# Changing a minibinder against a Cardinium DUF4296 protein

The target was a DUF4296 domain-containing protein from unclassified Candidatus Cardinium, possibly just one domain of it. The starting design was a 74-residue minibinder with two helices. All structures and binding effects here were computed, not measured.

Target sequence: MKKYTTLFFTLLFLGIGKLEPIASTTTKATPKVINEILFVNILRDIELLNAWIANKNLPKETADIVYAQHYQAILSLYQVDQKKFEESIAFYLKHSLERATKVYEQTSIAIEALL

Starting design: NSYFDPKLLSPEERKEVKEAARIAKKSMKKDLKAIDEHFKKRDAGLLTPEEVEKRDDELFQIVVNPFLPEEQRN

The two are predicted to dock like this:
Amino acid sequence: MKKYTTLFFTLLFLGIGKLEPIASTTTKATPKVINEILFVNILRDIELLNAWIANKNLPKETADIVYAQHYQAILSLYQVDQKKFEESIAFYLKHSLERATKVYEQTSIAIEALL
Amino acid sequence: NSYFDPKLLSPEERKEVKEAARIAKKSMKKDLKAIDEHFKKRDAGLLTPEEVEKRDDELFQIVVNPFLPEEQRN
């Protein structure tokens, strides 16, 4: 059968069971966006996830479900709220070509460094 | 650490992630060109606010969760 279901169906891959309370503090200085290094690490993993799924030739419905599950697991790994990540997408990718270019270059480097 | 940490992958899984990395870098290069073109059109005043929003959604679909309920996307 298809190897995709064997490769990523388990959470053993990352030890996700270490869910500790996020040390979030509500301060007036709480950043609206995550820092650049953290954003690049998350984007690296999301880009890898998208490419990995695309290479599996899954039916769209199955691919969307698998993507959503892994996407949530990635954000949980980095302890990042989805709303805050989406606000960071706007800041780094939608508002400034200079920031988007820098982040895409850094993400490409991070992919190479991983492997 | 990474969701795709190679120290946590089997040899076969590492091979699959290496191929995914090749695909991802190629896709990102193409996406950056599309982003550049979008900014040029937007900055030249060629897009309505609705067209900007629609194009933003199309370009950055890869980084959003498609199954997030609408009430949670805001």
């Amino acid at each position: 059968m298809k190897k995709y279901t064997t490769l990523f169906f388990t959470l053993l891959f990352l030890g996700i069971g270490k869910l500790e309370p996020i040390a979030s503090t509500t301060t007036k200085a709480t950043p609206k966006v995550i820092n650049e290094i953290l954003f690049v690490n998350i984007l690296r993993d999301i880009e890898l996830l998208n490419a990995w799924i695309a290479n599996k030739n899954l039916p769209k419905e199955t691919a969307d479900i698998v993507y959503a599950q892994h996407y949530q697991a990635i954000l949980s790994l980095y302890q990042v709220d989805q709303k805050k990540f989406e606000e960071s997408i706007a800041f780094y990718l939608k508002h400034s070509l200079e920031r988007a270019t820098k982040v895409y270059e850094q993400t490409s480097i991070a992919i190479e460094a991983l492997l | 650490n990474s969701y795709f940490d190679p120290k946590l992958l089997s040899p076969e899984e590492r091979k699959e992630v290496k191929e995914a990395a090749r695909i991802a870098k190629k896709s990102m290069k193409k996406d950056l060109k599309a982003i550049d073109e979008h900014f040029k059109k937007r900055d030249a005043g060629l897009l309505t606010p609705e067209e900007v929003e629609k194009r933003d959604d199309e370009l950055f679909q890869i980084v959003v969760n498609p199954f997030l309920p609408e009430e949670q996307r805001n």

The binder's N-terminal loop laid Y3 and F4 against a target patch that included D45, L48, H70 and I74. Its first helix ran past target W52, E112 and Y104, while its second reached target L93, K94, Y67 and Y71. Each candidate was built from and compared with the reference, the best design up to that point.

## 1. V to L at position 17, K to R at position 18

With these changes, predicted binding stayed about the same. In the first helix, leucine kept valine's contact with target L115 and also reached L48, while arginine, like lysine, only grazed L115. The extra hydrophobic contact brought no evident benefit, and neither change was kept.

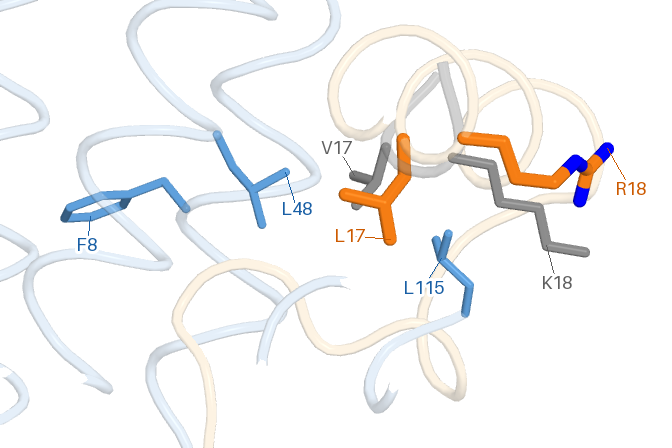
V to L at 17 and K to R at 18 near target F8, L48 and L115, with old side chains gray, new ones orange and target residues blue. Here and below, any dashes link polar atoms that lie close in one sampled model; the discussion ignores those that don't recur across predictions.

## 2. P to S at position 66, E to P at position 70

This candidate was predicted to bind more tightly and became the reference. Proline 66, late in the second helix, had rested on target Y67; serine instead made a backbone hydrogen bond to target N50. In the following loop, proline 70 took up the Y67 contact, where glutamate had touched nothing consistently.

The pose shifted, and binder D31 traded an unfavorable approach to target E47 for a hydrogen bond with target Y104. The rearrangement may explain the gain, but neither change could be credited alone.

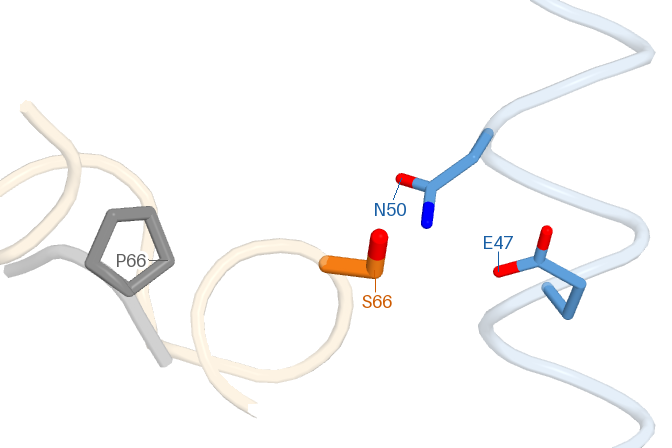
P to S at 66 near target E47 and N50, with the old binder overlaid on the new pose.

## 3. K to R at position 26

The change was predicted to be tolerated, without a gain, and was dropped. Neither side chain at this first-helix position made lasting contact with the target, so exchanging one positive charge for another probably had little to affect.

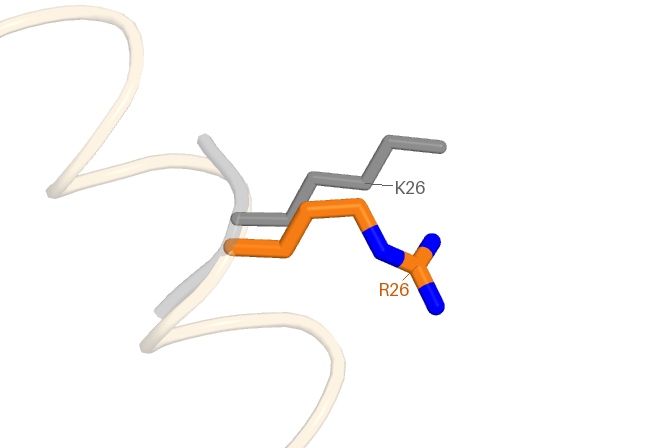
K to R at 26, with no target residue close enough to draw.

## 4. F to W at position 67, P to Q at position 70

The pair came out level in the prediction and was not retained. In the reference, binder F67 ended the second helix among target L43, I46, L93 and Y104, a largely hydrophobic pocket. Tryptophan kept much of that packing, lost I46, reached V103 and hydrogen-bonded to target E47. Glutamine 70 lay on target Y67, as proline had. The pocket seemed to accept a larger aromatic ring, although the two effects could have offset each other.

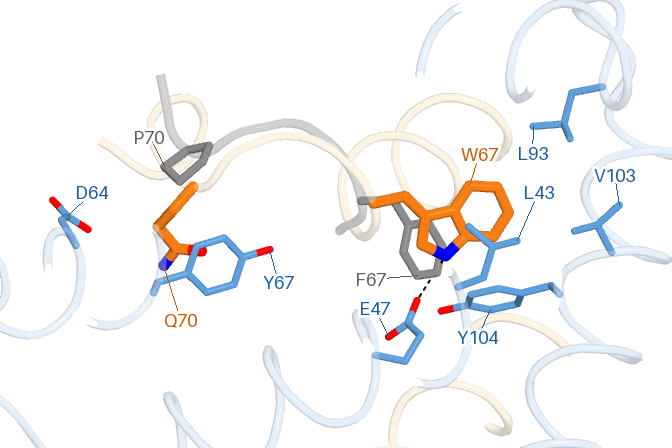
F to W at 67 and P to Q at 70 beside target L43, E47, D64, Y67, L93, V103 and Y104.

## 5. F to M at position 67

The modelled interaction got much weaker, so phenylalanine stayed. Methionine still touched target L43 and I46 and kept the backbone hydrogen bond to target Y71, but it lost L93 and Y104 and met E47 and I89 instead. Hydrophobicity alone was apparently insufficient: a flexible chain may fill this pocket less well than a flat, rigid ring.

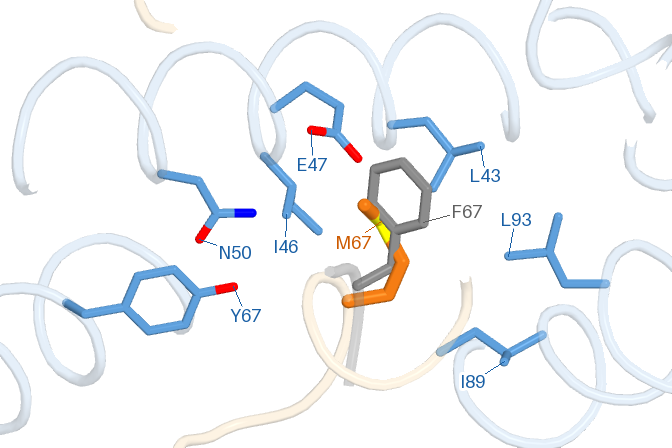
F to M at 67 among target L43, I46, E47, N50, Y67, I89 and L93.

## 6. A to G at position 20, V to T at position 64

This candidate performed much like the reference in silico and was set aside. Glycine gave up alanine's packing on target W52 and only brushed A51. In the second helix, threonine, similar in shape to valine, preserved the contacts with target L93 and K94. New contacts from binder L68 and P69 may have balanced the losses.

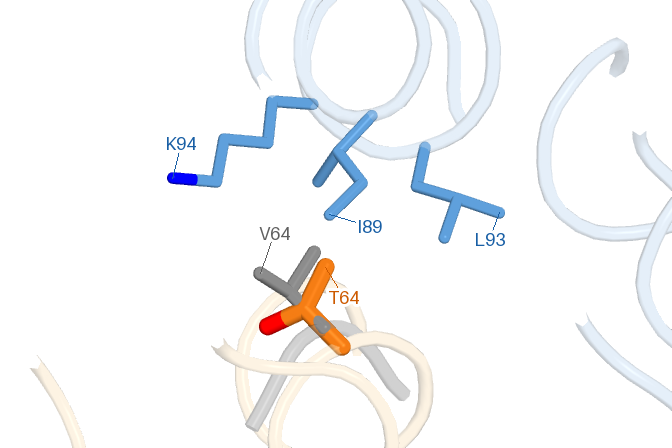
V to T at 64 beside target I89, L93 and K94.

## 7. A to N at position 20

Predicted affinity hardly moved, and alanine remained. Asparagine still packed against target A51 and W52 and added a hydrogen bond to N55, while binder S2, P6 and V17 lost contact with the target's C-terminal leucines. A new hydrogen bond can be worth little when it merely replaces bonds to water.

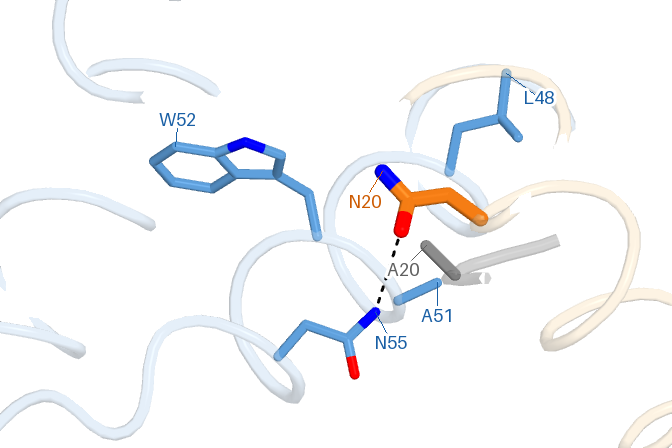
A to N at 20 near target L48, A51, W52 and N55.

## 8. F to P at position 67

Proline was predicted to be damaging and was discarded. It barely reached target N50 and A54, abandoning phenylalanine's pocket and its backbone bond to target Y71. The pose shifted, returning binder D31 from target Y104 to the like-charged E47. This suggested that the ring helped hold the whole pose, though the contacts did not explain why proline cost less than methionine.

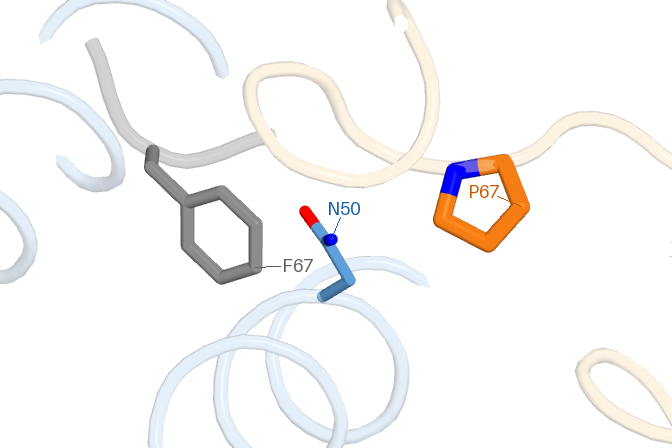
F to P at 67 near target N50, with the old binder overlaid on the new pose.

## 9. V to A at position 17, K to E at position 25

Together these made no clear difference to predicted binding, and the reference stood. Alanine lost valine's contact with target L115. Further along the first helix, glutamate replaced lysine's salt bridge to target E112 with a pairing of like charges. Binder K29, one turn away, formed its own salt bridge to E112, which may have compensated.

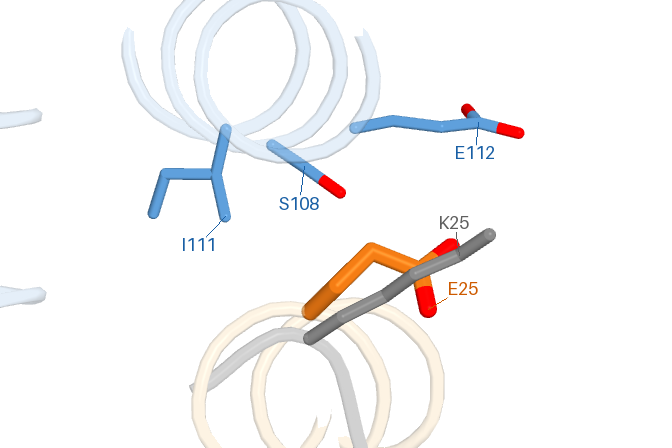
K to E at 25 near target S108, I111 and E112.

## 10. P to V at position 70

Valine outperformed proline in silico, making this the new reference. It kept the packing on target Y67 and extended it to target D64. Nearby, binder L68 gained a backbone hydrogen bond to target Y67, and binder P69 settled against target Q82. A branched nonpolar side chain, on a backbone freed from proline's ring, plausibly let the loop fit more closely.

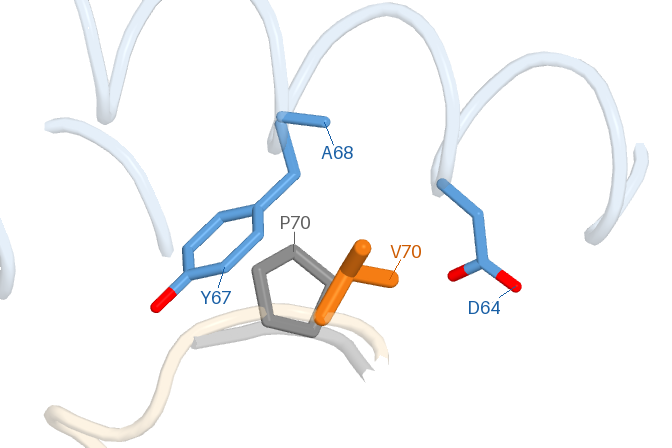
P to V at 70 beside target D64, Y67 and A68.

## 11. F to K at position 67

The candidate came out far behind in the prediction and was rejected. Lysine formed a salt bridge with target E47 and a hydrogen bond with Y104, and still touched L43 and L93, but lost phenylalanine's packing on I46 and Y104. Those polar bonds probably could not repay the loss of the ring and the cost of burying a charge.

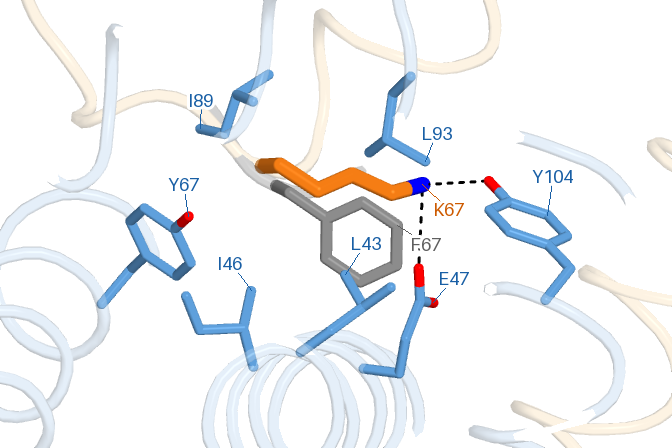
F to K at 67 among target L43, I46, E47, Y67, I89, L93 and Y104.

## 12. L to F at position 59, V to I at position 64

This pair was predicted to bind much more weakly and was not carried forward. Leucine 59 had packed on target L97, whereas phenylalanine found no stable partner. Isoleucine 64 kept valine's contact with target K94 but exchanged L93 for I89. Extra bulk may have disturbed the seating of the second helix, although the blame could not be assigned to either change.

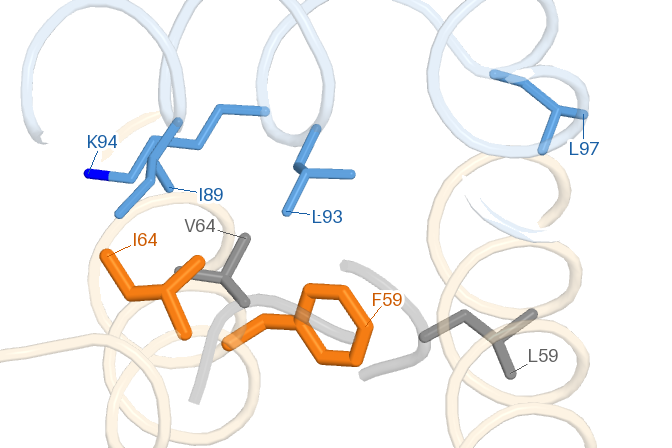
V to I at 64 and L to F at 59 near target I89, L93, K94 and L97.

## 13. V to L at position 17, K to A at position 25

The modelled interaction was essentially unchanged, so neither change was adopted. Leucine lay against target L48 and W52 rather than L115. Alanine lost the salt bridge to target E112, which binder K29 now touched. As in candidate 9, the bridge from position 25 appeared dispensable.

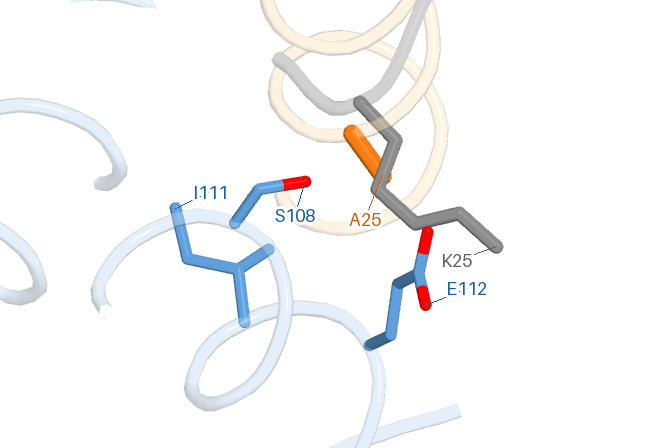
K to A at 25 near target S108, I111 and E112.

## 14. F to S at position 60

Serine was predicted to be tolerated, but offered no advantage and was not kept. In the second helix, phenylalanine had covered the target stretch from L93 to L97, which serine scarcely touched. Binder D56 and V64 picked up contacts with target L97 and I89. Unlike F67, this ring seemed to contribute little, perhaps because it lay across a surface rather than in a pocket.

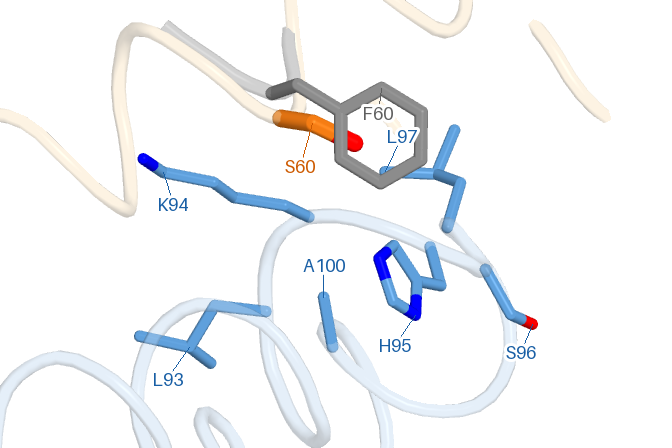
F to S at 60 beside target L93, K94, H95, S96, L97 and A100.

## 15. P to E at position 6, F to D at position 67

This candidate underperformed badly in silico, leaving the reference in place. Glutamate lost proline's packing on target L114 and L115, and aspartate lost all of phenylalanine's contacts. The pose shifted, again bringing binder D31 near target E47. A short, negative side chain poorly suits a hydrophobic pocket bordered by glutamate. Earlier results made position 67 the likelier cause, but the change at 6 was never isolated.

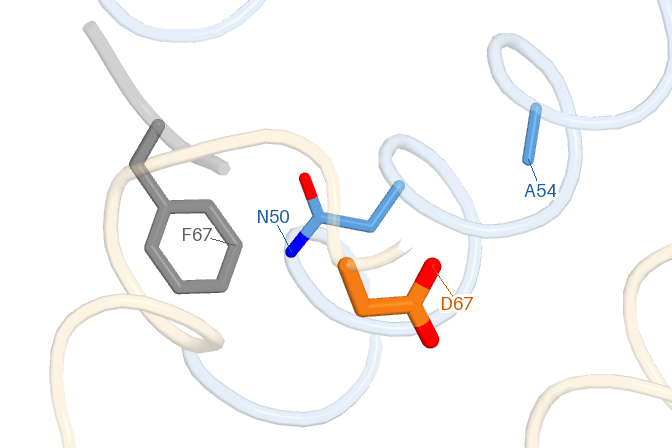
F to D at 67 near target N50 and A54, with the old binder overlaid on the new pose.

## 16. K to E at position 25, L to V at position 68

The prediction put this pair on a par with the reference, which was retained. Glutamate again placed a like charge beside target E112 in place of the salt bridge, and also touched target L115. Valine lost the loop's backbone hydrogen bond to target Y67 and made only glancing contacts. Neither lost bond appeared essential.

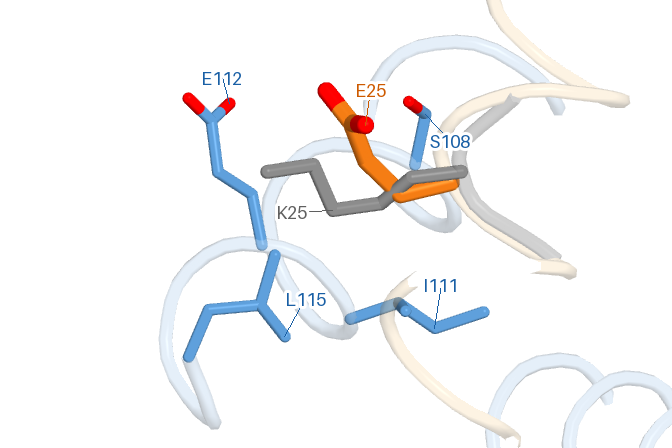
K to E at 25 near target S108, I111, E112 and L115.

## 17. I to H at position 35

Histidine was predicted to be severely damaging, so isoleucine stayed. Both packed from the first helix onto target T101, and histidine even added a hydrogen bond to it. Binder P6 and V17 lost target L115, but similar losses had been harmless elsewhere. The contacts did not explain the drop; possibly a polar ring fitted this spot poorly.

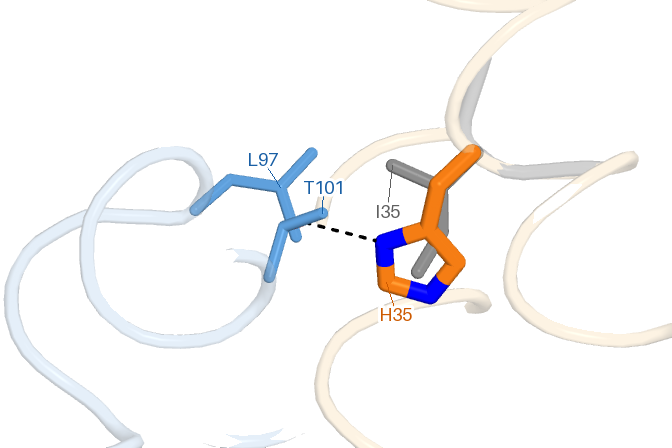
I to H at 35 near target L97 and T101, with the old binder overlaid on the new pose.

## The final design

The best design overall was candidate 10, which differed from the start by P to S at position 66 and E to V at position 70. It was predicted to bind far more tightly than the starting design, with a confidently modelled interface.

Final design: NSYFDPKLLSPEERKEVKEAARIAKKSMKKDLKAIDEHFKKRDAGLLTPEEVEKRDDELFQIVVNSFLPVEQRN

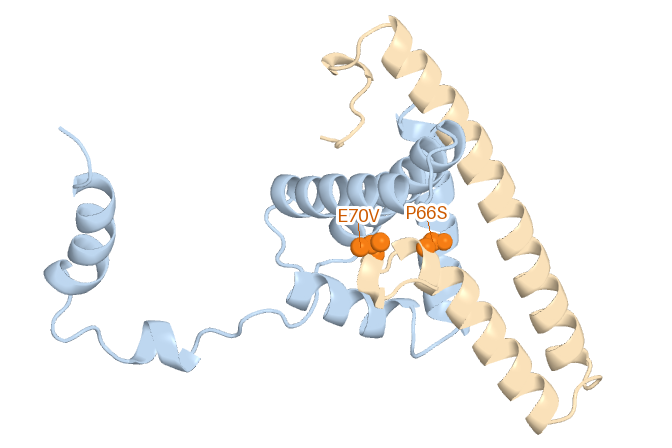
The final complex, with the target pale blue, the binder pale orange and side chains that differ from the start as orange spheres.

## What this target wants from a binder

Above all, the predictions favored an aromatic ring at binder position 67, in the pocket of target L43, I46, L93 and Y104. Phenylalanine served, and tryptophan appeared acceptable in a paired change. Methionine, proline and lysine were each unfavorable there, as was a pair that included aspartate.

The predictions also favored serine at 66, gained in a paired change, and valine at 70 against target D64 and Y67. They supported keeping isoleucine rather than histidine at 35, and avoiding joint enlargement of L59 and V64. Binder Y3, F4, M28 and D31 also formed part of the modelled interface but were never varied.

Binder positions 17, 20, 25, 26 and 60 accepted the substitutions tried with little predicted effect. An added hydrogen bond or salt bridge was no guarantee of improvement: the predictions favored filling the hydrophobic pocket and fitting the neighboring loop closely to the target.